Antibody mutations at a helical surface of a mycobacterial DUF222 protein

The surface this antibody Fv covers is mostly helical, with charged side chains lying beside a patch of leucine and tyrosine. It belongs to the target, a DUF222 domain-containing protein from Mycobacterium, of which the sequence here may be a single domain. All structures and effects below are computed predictions, judged at the interface rather than measured.

Target: MEQLLKRVEKGSQVRGSDDDRVLEELKLHRDATPEGDLRSALAWLCNAQSRITSSPTTAHSREVLLAAYEVKRILATAGGTRR

Starting binder: VH: EVQLVESGGGLVQPGGSLRLSCAASGFTFSDYFIHWVRQAPGKGLEWVASINPERGSTYYADSVKGRFTISADTSKNTAYLQMNSLRAEDTAVYYCAREQNFSLDYWGQGTLVTVSS VL: DIQMTQSPSSLSASVGDRVTITCRASQRVLEVDGVAWYQQKPGKAPKLLIYSDTTLQSGVPSRFSGSRSGTDFTLTISSLQPEDFATYYCQQDGPSTLFTFGQGTKVEIK

Here is the predicted structure of the unmutated complex.
């Protein structure tokens, strides 16, 4: 997940040939995630990534990063728990 | 040429309301996040609110959540900041700015909001 | 939430001096994101100088440069000109606060 999020962040600033592969990997993570805040954030990120793939605008790039940050925030909160 | 022009600033009493406008031109409005950044007299810059005009998604600083509402009318290339329940600490010059490369590349001239009794 | 601590809060310098302003982020949130630097003169809106740590905005003189070491970010003016006397702000993205600005550094004539 962490490495995939780094690729998402890089792709939002620099248009690359990796966009379709990144989206499919994100969907796999979303589909494997139980219902809850993390799955909702991953769904948001998938939707944002899909928009940048089809129409690369600076607002779409910002939305991708906002969604990626929400995923990272949730993962960091879960990793902050001792369990 | 890219332009952002703020308007609607003025003097208002605490608890009052004011609506700011940011008229944009020279770029495809829906392609860019629009931000409001304020500066209290003699103080630094503080981000206030942002909107994605295409999606209508909105984001707020904690200091203004529940009191301020950002909106956009893409047919008029204009963003708005509705400010309710105003407080003395909201006194500032309010700038609107366009985002490019995760930074604010064009700013308006600012509009002064003064909240005092 | 990212806090940006900018130093010094003010400095005095002469035309021709090399000026260095530092900004420290409390944490790095986004791997590819960077710090932006703004110049502001009294009564004027801020002007973008540098984005993504080191990239000069179009039309900005090459005497301005930026650098990064971990969470420490530096703006350098290699040879201060009369028009460079202003207040400078750093800025980085925050998770829920989209932008976080440093407190500002006022550069004054000595």

Binder residues carry the label VH or VL, and unlabelled residues are the target's. Numbering runs sequentially along each chain. Each variant is built on and compared with the template, the best design so far.

Variant 1. VH Tyr32 rests against Thr58, and VH Tyr59 against Leu66. Does mutating VH Tyr32 to His and VH Tyr59 to Leu hurt binding? Prediction: no, it helps greatly, and this becomes the template. Both new residues keep the same partners. Elsewhere, VH Arg55 and the VH Asn101 backbone gain hydrogen bonds to Asn47 and Thr58 respectively, while CDR-L1 loses some contacts. Smaller side chains may let the binder settle better, though neither mutation can be credited alone.

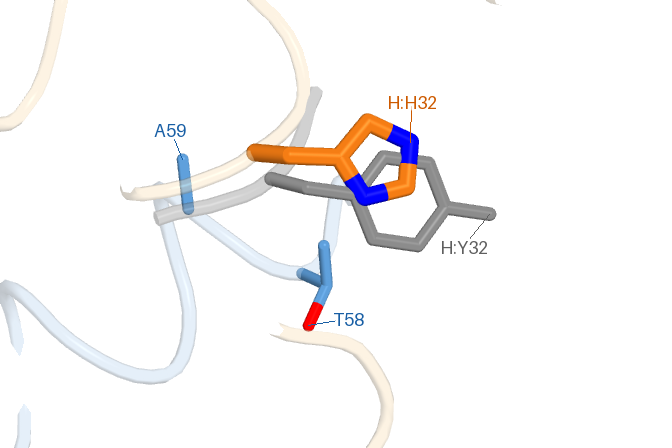
VH Tyr32 to His near Thr58 and Ala59, with the old side chain gray, the new one orange and target residues blue. In every panel, a dashed line is a polar contact in that particular model; a bond that most other predictions lack is treated as absent in the text.

Variant 2. VH Phe33 lies against Ala59, Arg62 and Leu66, while VL Glu31 only grazes Glu9. What's the likely effect of VH Phe33 to Asn with VL Glu31 to Ser? Prediction: likely a large loss in binding. The binder can no longer be placed with confidence. Losing the well-packed ring is the more plausible cause, since asparagine offers little nonpolar surface.

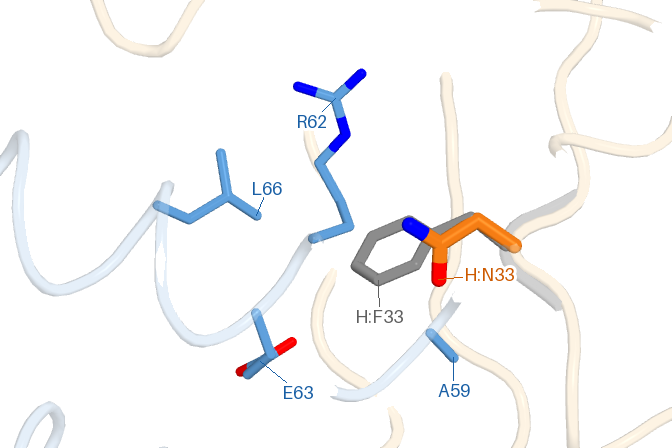
VH Phe33 to Asn, overlaid on the template's pose, with Ala59, Arg62, Glu63 and Leu66.

Variant 3. If VH Phe33 to Trp went in alone, at that same spot against Ala59, Arg62 and Leu66, would the complex be more or less stable? Prediction: much less stable. No reliable pose emerges. Tryptophan is also aromatic, so the site probably selects for size and shape too.

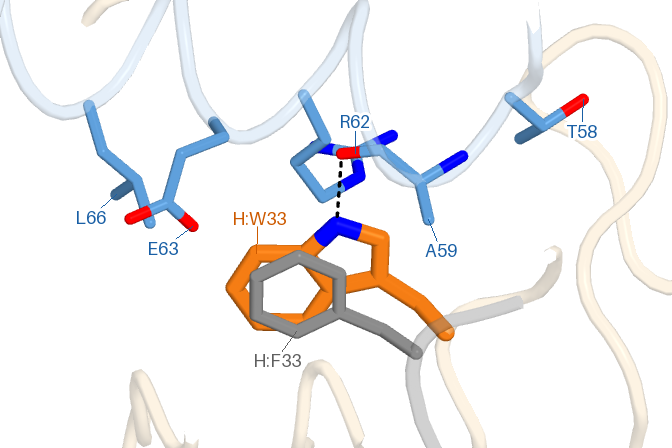
VH Phe33 to Trp among Ala59, Arg62, Glu63 and Leu66.

Variant 4. VH Arg55 forms a salt bridge with Glu63 and a hydrogen bond with Asn47, but sits near the like charge of Arg51. VL Leu30 touches Tyr69. Does VH Arg55 to Leu with VL Leu30 to Tyr hurt binding? Prediction: no, it helps, and both mutations enter the template. VH Leu55 packs against Arg51 and Glu63, and VL Tyr30 against Lys6. Relief of charge repulsion may outweigh the lost polar bonds, though the tyrosine could also contribute.

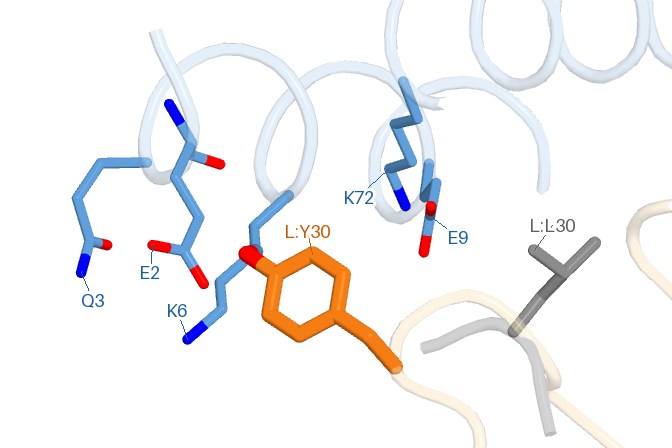
VL Leu30 to Tyr near Lys6, Glu9 and Lys72, with the old binder overlaid on the new pose.

Variant 5. VH Glu99 lies against Arg62 and forms a salt bridge with it. What's the likely effect of VH Glu99 to Pro? Prediction: likely a severe loss in binding. The model finds no convincing placement. Proline removes the negative charge and restricts the backbone at the base of CDR-H3, and either could be responsible.

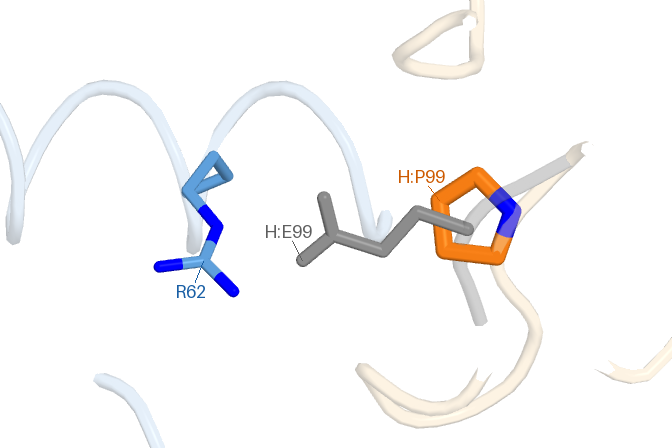
VH Glu99 to Pro beside Arg62, overlaid on the template's pose.

Variant 6. VL Glu31 now pairs with Lys72 while pressing against Glu9, which shares its charge. With VL Glu31 to Ile, would the complex be more or less stable? Prediction: about equally stable, so the template stays. The isoleucine meets Leu65 and Tyr69, and VL Leu98 leaves Arg62. New packing and reduced repulsion may roughly offset the lost salt bridge.

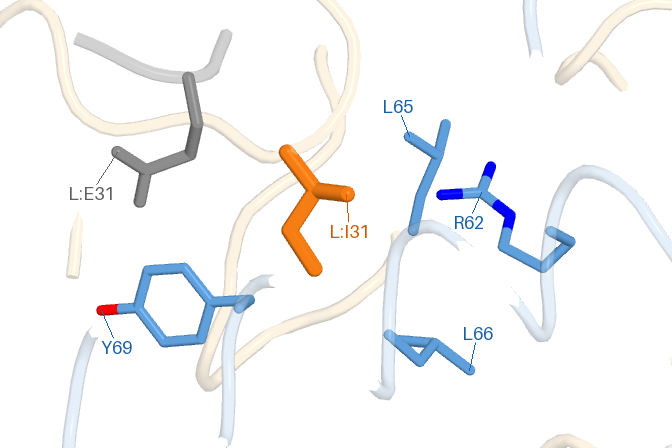
VL Glu31 to Ile near Leu65 and Tyr69, with the old binder overlaid on the new pose.

Variant 7. VL Asp93 makes a second salt bridge to Arg62. Does VL Asp93 to Pro hurt binding? Prediction: no, binding is essentially unchanged, and the mutation is not kept. The proline's backbone accepts a hydrogen bond from Arg62. VL Leu98 loses that arginine, but other CDR-L3 residues gain contacts with it, Leu66 and Tyr69, which may compensate for the missing charge.

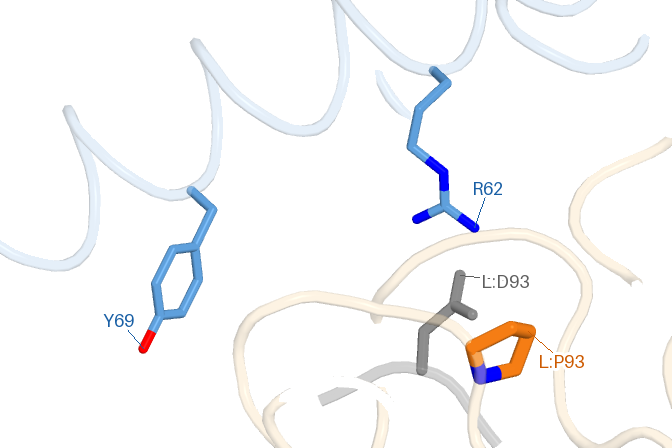
VL Asp93 to Pro with Arg62 and Tyr69.

Variant 8. VH Asn52 hydrogen-bonds to Glu63, and VH Gln100 leans on Thr58. What's the likely effect of VH Asn52 to Gln with VH Gln100 to Leu? Prediction: likely a large loss in binding. The pose becomes uncertain. Glutamine's extra carbon could misplace the amide that serves Glu63, but the leucine may be equally to blame.

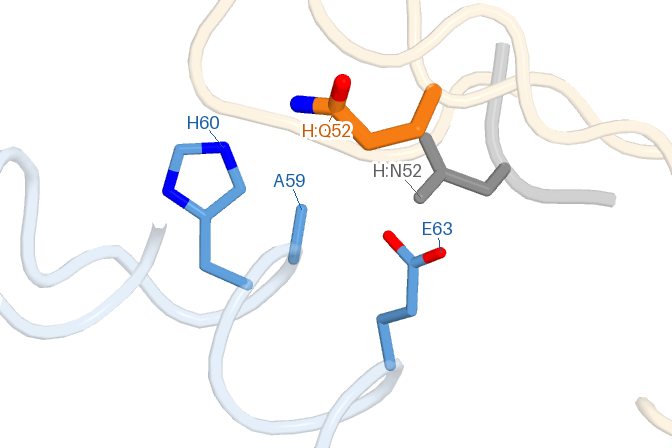
VH Asn52 to Gln near Ala59, His60 and Glu63.

Variant 9. VH Ser57 also hydrogen-bonds to Glu63, while VL Phe99 just brushes Arg62. Would VH Ser57 to Phe with VL Phe99 to Gln make the complex more or less stable? Prediction: far less stable. VH Phe57 reaches Trp44, Glu63 and Leu66, and VL Gln99 remains marginal. The new ring may crowd Glu63 while depriving it of a hydrogen bond, or removing the VL ring may unsettle the binder itself.

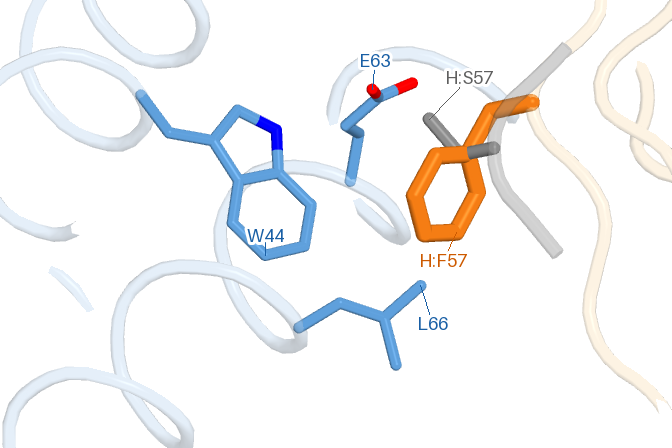
VH Ser57 to Phe with Trp44, Glu63 and Leu66.

Variant 10. VH Glu54 hydrogen-bonds to His60, and VL Tyr30 touches Lys6. Does VH Glu54 to Asp with VL Tyr30 to Phe hurt binding? Prediction: no, it barely changes, and the template stands. The shorter acid still reaches His60, while VL Phe30 lies on Leu65 and Tyr69. VH Gln100 slips off Thr58 and VL Glu31 off Glu9. Both mutations preserve the basic chemistry, which may explain the tolerance.

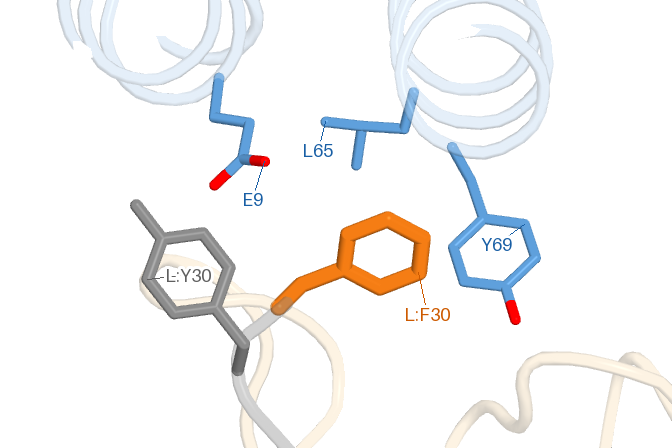
VL Tyr30 to Phe near Glu9, Leu65 and Tyr69, with the old binder overlaid on the new pose.

Variant 11. VH Leu59 packs against Leu66, and VL Phe99 sits at the fringe of Arg62. What's the likely effect of VH Leu59 to Gln with VL Phe99 to Tyr? Prediction: likely much weaker binding. No dependable arrangement is found. A polar amide should suit Leu66 poorly, although the added VL hydroxyl cannot be ruled out.

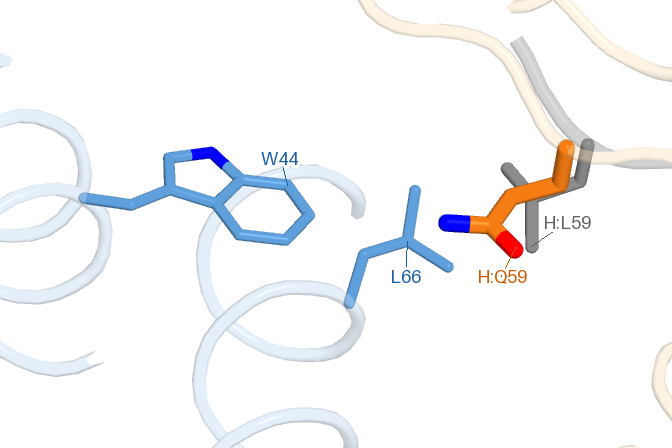
VH Leu59 to Gln near Trp44 and Leu66.

Variant 12. VH Phe33 and VH Leu59 both touch Leu66, with the ring also covering Ala59 and Arg62. If VH Phe33 to Ile and VH Leu59 to Tyr went in, would the complex be more or less stable? Prediction: much less stable. The binder's position is left unresolved. Branched isoleucine may be a poor substitute for a flat ring, consistent with a shape requirement at VH 33, but the restored tyrosine clouds the comparison.

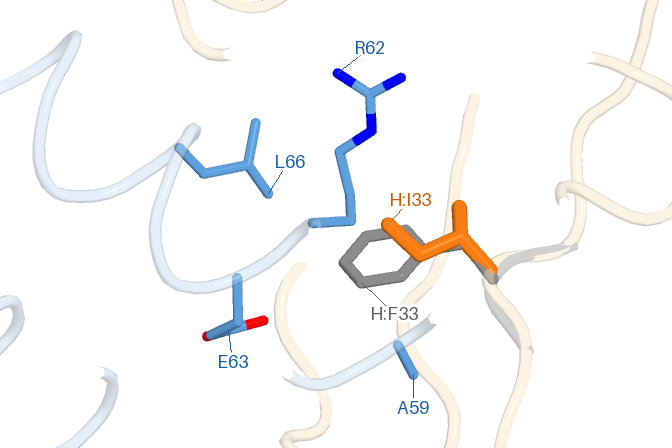
VH Phe33 to Ile, overlaid on the template's pose, with Ala59, Arg62 and Leu66.

Variant 13. VH Leu59 contacts Leu66, and VH Phe102 nestles among Gln13, Ser61, Arg62 and Leu65. Does VH Leu59 to Tyr with VH Phe102 to Tyr hurt binding? Prediction: yes, badly. VH Tyr59 gains a hydrogen bond to Glu63, and VH Tyr102 gains one to Ser12 but loses Ser61. Around Thr58, VH His32 and VH Asn101 lose contact, and VH Gln100 trades packing for a hydrogen bond. Accommodating the tyrosines may shift the binder at a cost the new bonds cannot repay.

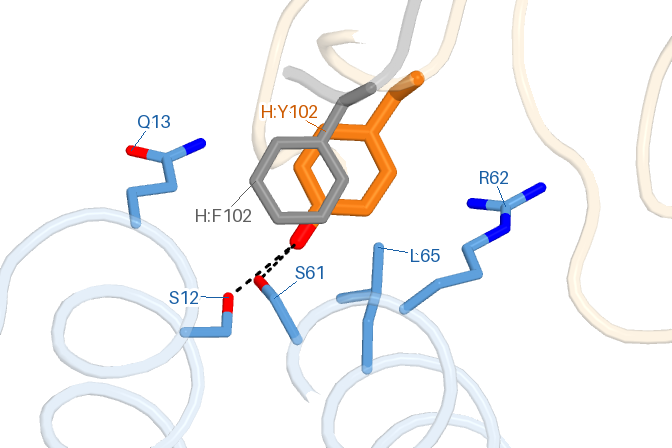
VH Phe102 to Tyr among Ser12, Gln13, Ser61, Arg62 and Leu65.

Variant 14. VH Leu55 rests on Arg51 and Glu63, and VH Glu99 pairs with Arg62. What's the likely effect of VH Leu55 to Glu with VH Glu99 to Trp? Prediction: likely a large loss in binding. The modelled pose is unreliable. As in variant 5, the VH salt bridge to Arg62 is removed, suggesting that it matters. Tryptophan's bulk or a new acid beside Glu63 could also contribute.

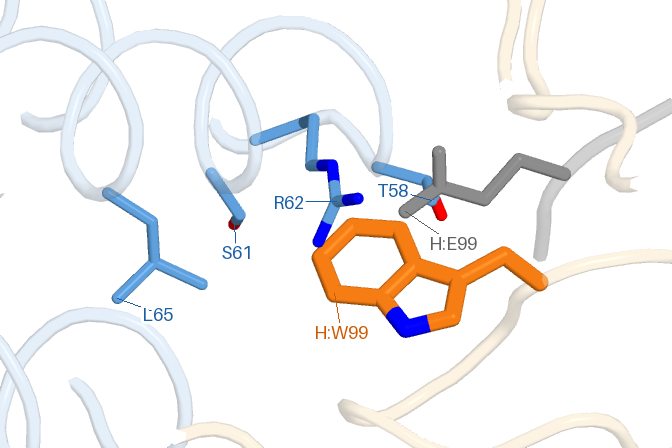
VH Glu99 to Trp near Ser61, Arg62 and Leu65.

Variant 15. VL Ser96 has no consistent contact with the target. With VL Ser96 to Pro, would the complex be more or less stable? Prediction: more stable, and this becomes the template. The proline packs against Tyr69. Its ring suits an aromatic surface and may also steady CDR-L3.

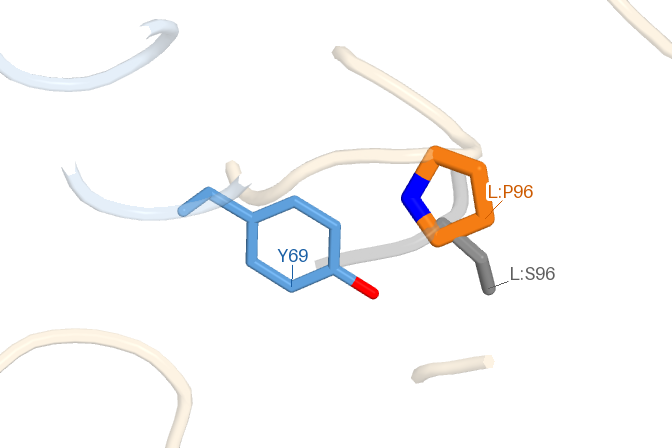
VL Ser96 to Pro beside Tyr69.

Variant 16. VH Asn101 hydrogen-bonds to Thr58 through its backbone. Does VH Asn101 to Asp hurt binding? Prediction: no, binding is about the same, and the template is retained. The bond survives, probably because it does not depend on the side chain.

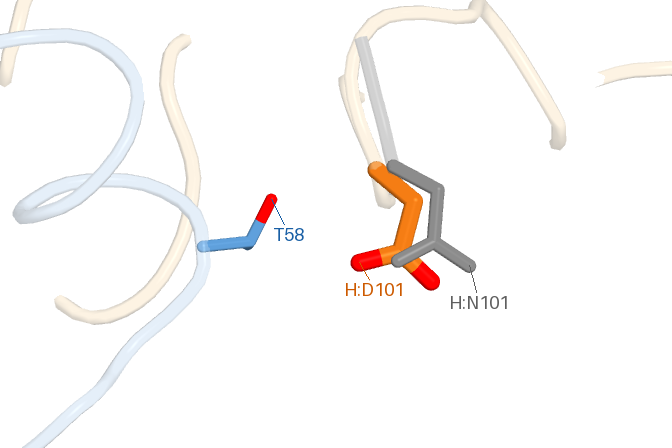
VH Asn101 to Asp beside Thr58.

The best design overall is variant 15, which carries VH Tyr32 to His, VH Arg55 to Leu, VH Tyr59 to Leu, VL Leu30 to Tyr and VL Ser96 to Pro. It is predicted to bind far better than the starting design, with moderate confidence in the interface.

Final binder: VH: EVQLVESGGGLVQPGGSLRLSCAASGFTFSDHFIHWVRQAPGKGLEWVASINPELGSTLYADSVKGRFTISADTSKNTAYLQMNSLRAEDTAVYYCAREQNFSLDYWGQGTLVTVSS VL: DIQMTQSPSSLSASVGDRVTITCRASQRVYEVDGVAWYQQKPGKAPKLLIYSDTTLQSGVPSRFSGSRSGTDFTLTISSLQPEDFATYYCQQDGPPTLFTFGQGTKVEIK

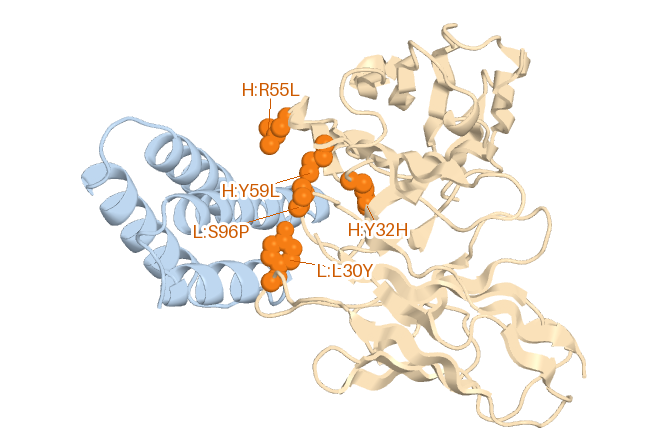
The final complex, with the target pale blue, the binder pale orange and the side chains that differ from the start as orange spheres.

The predictions favor an interface centered on Arg62, Glu63, Leu65 and Leu66, with phenylalanine at VH 33 and an acid at VH 99. On evidence from paired mutations only, they also favor phenylalanine at VH 102, small hydrogen-bond donors to Glu63 at VH 52 and 57, histidine at VH 32, and leucine at VH 55 and 59.

Toward Tyr69, they favor proline at VL 96 and accept either tyrosine or phenylalanine at VL 30, where the final tyrosine lies on Glu9, Leu65 and Tyr69. VL 31, VL 93, VH 54 and VH 101 tolerate the replacements tried. The predictions argue against reshaping the ring at VH 33, giving up the VH salt bridge to Arg62, or crowding Glu63, and they give no reason to trust added contacts when the central fit is disturbed.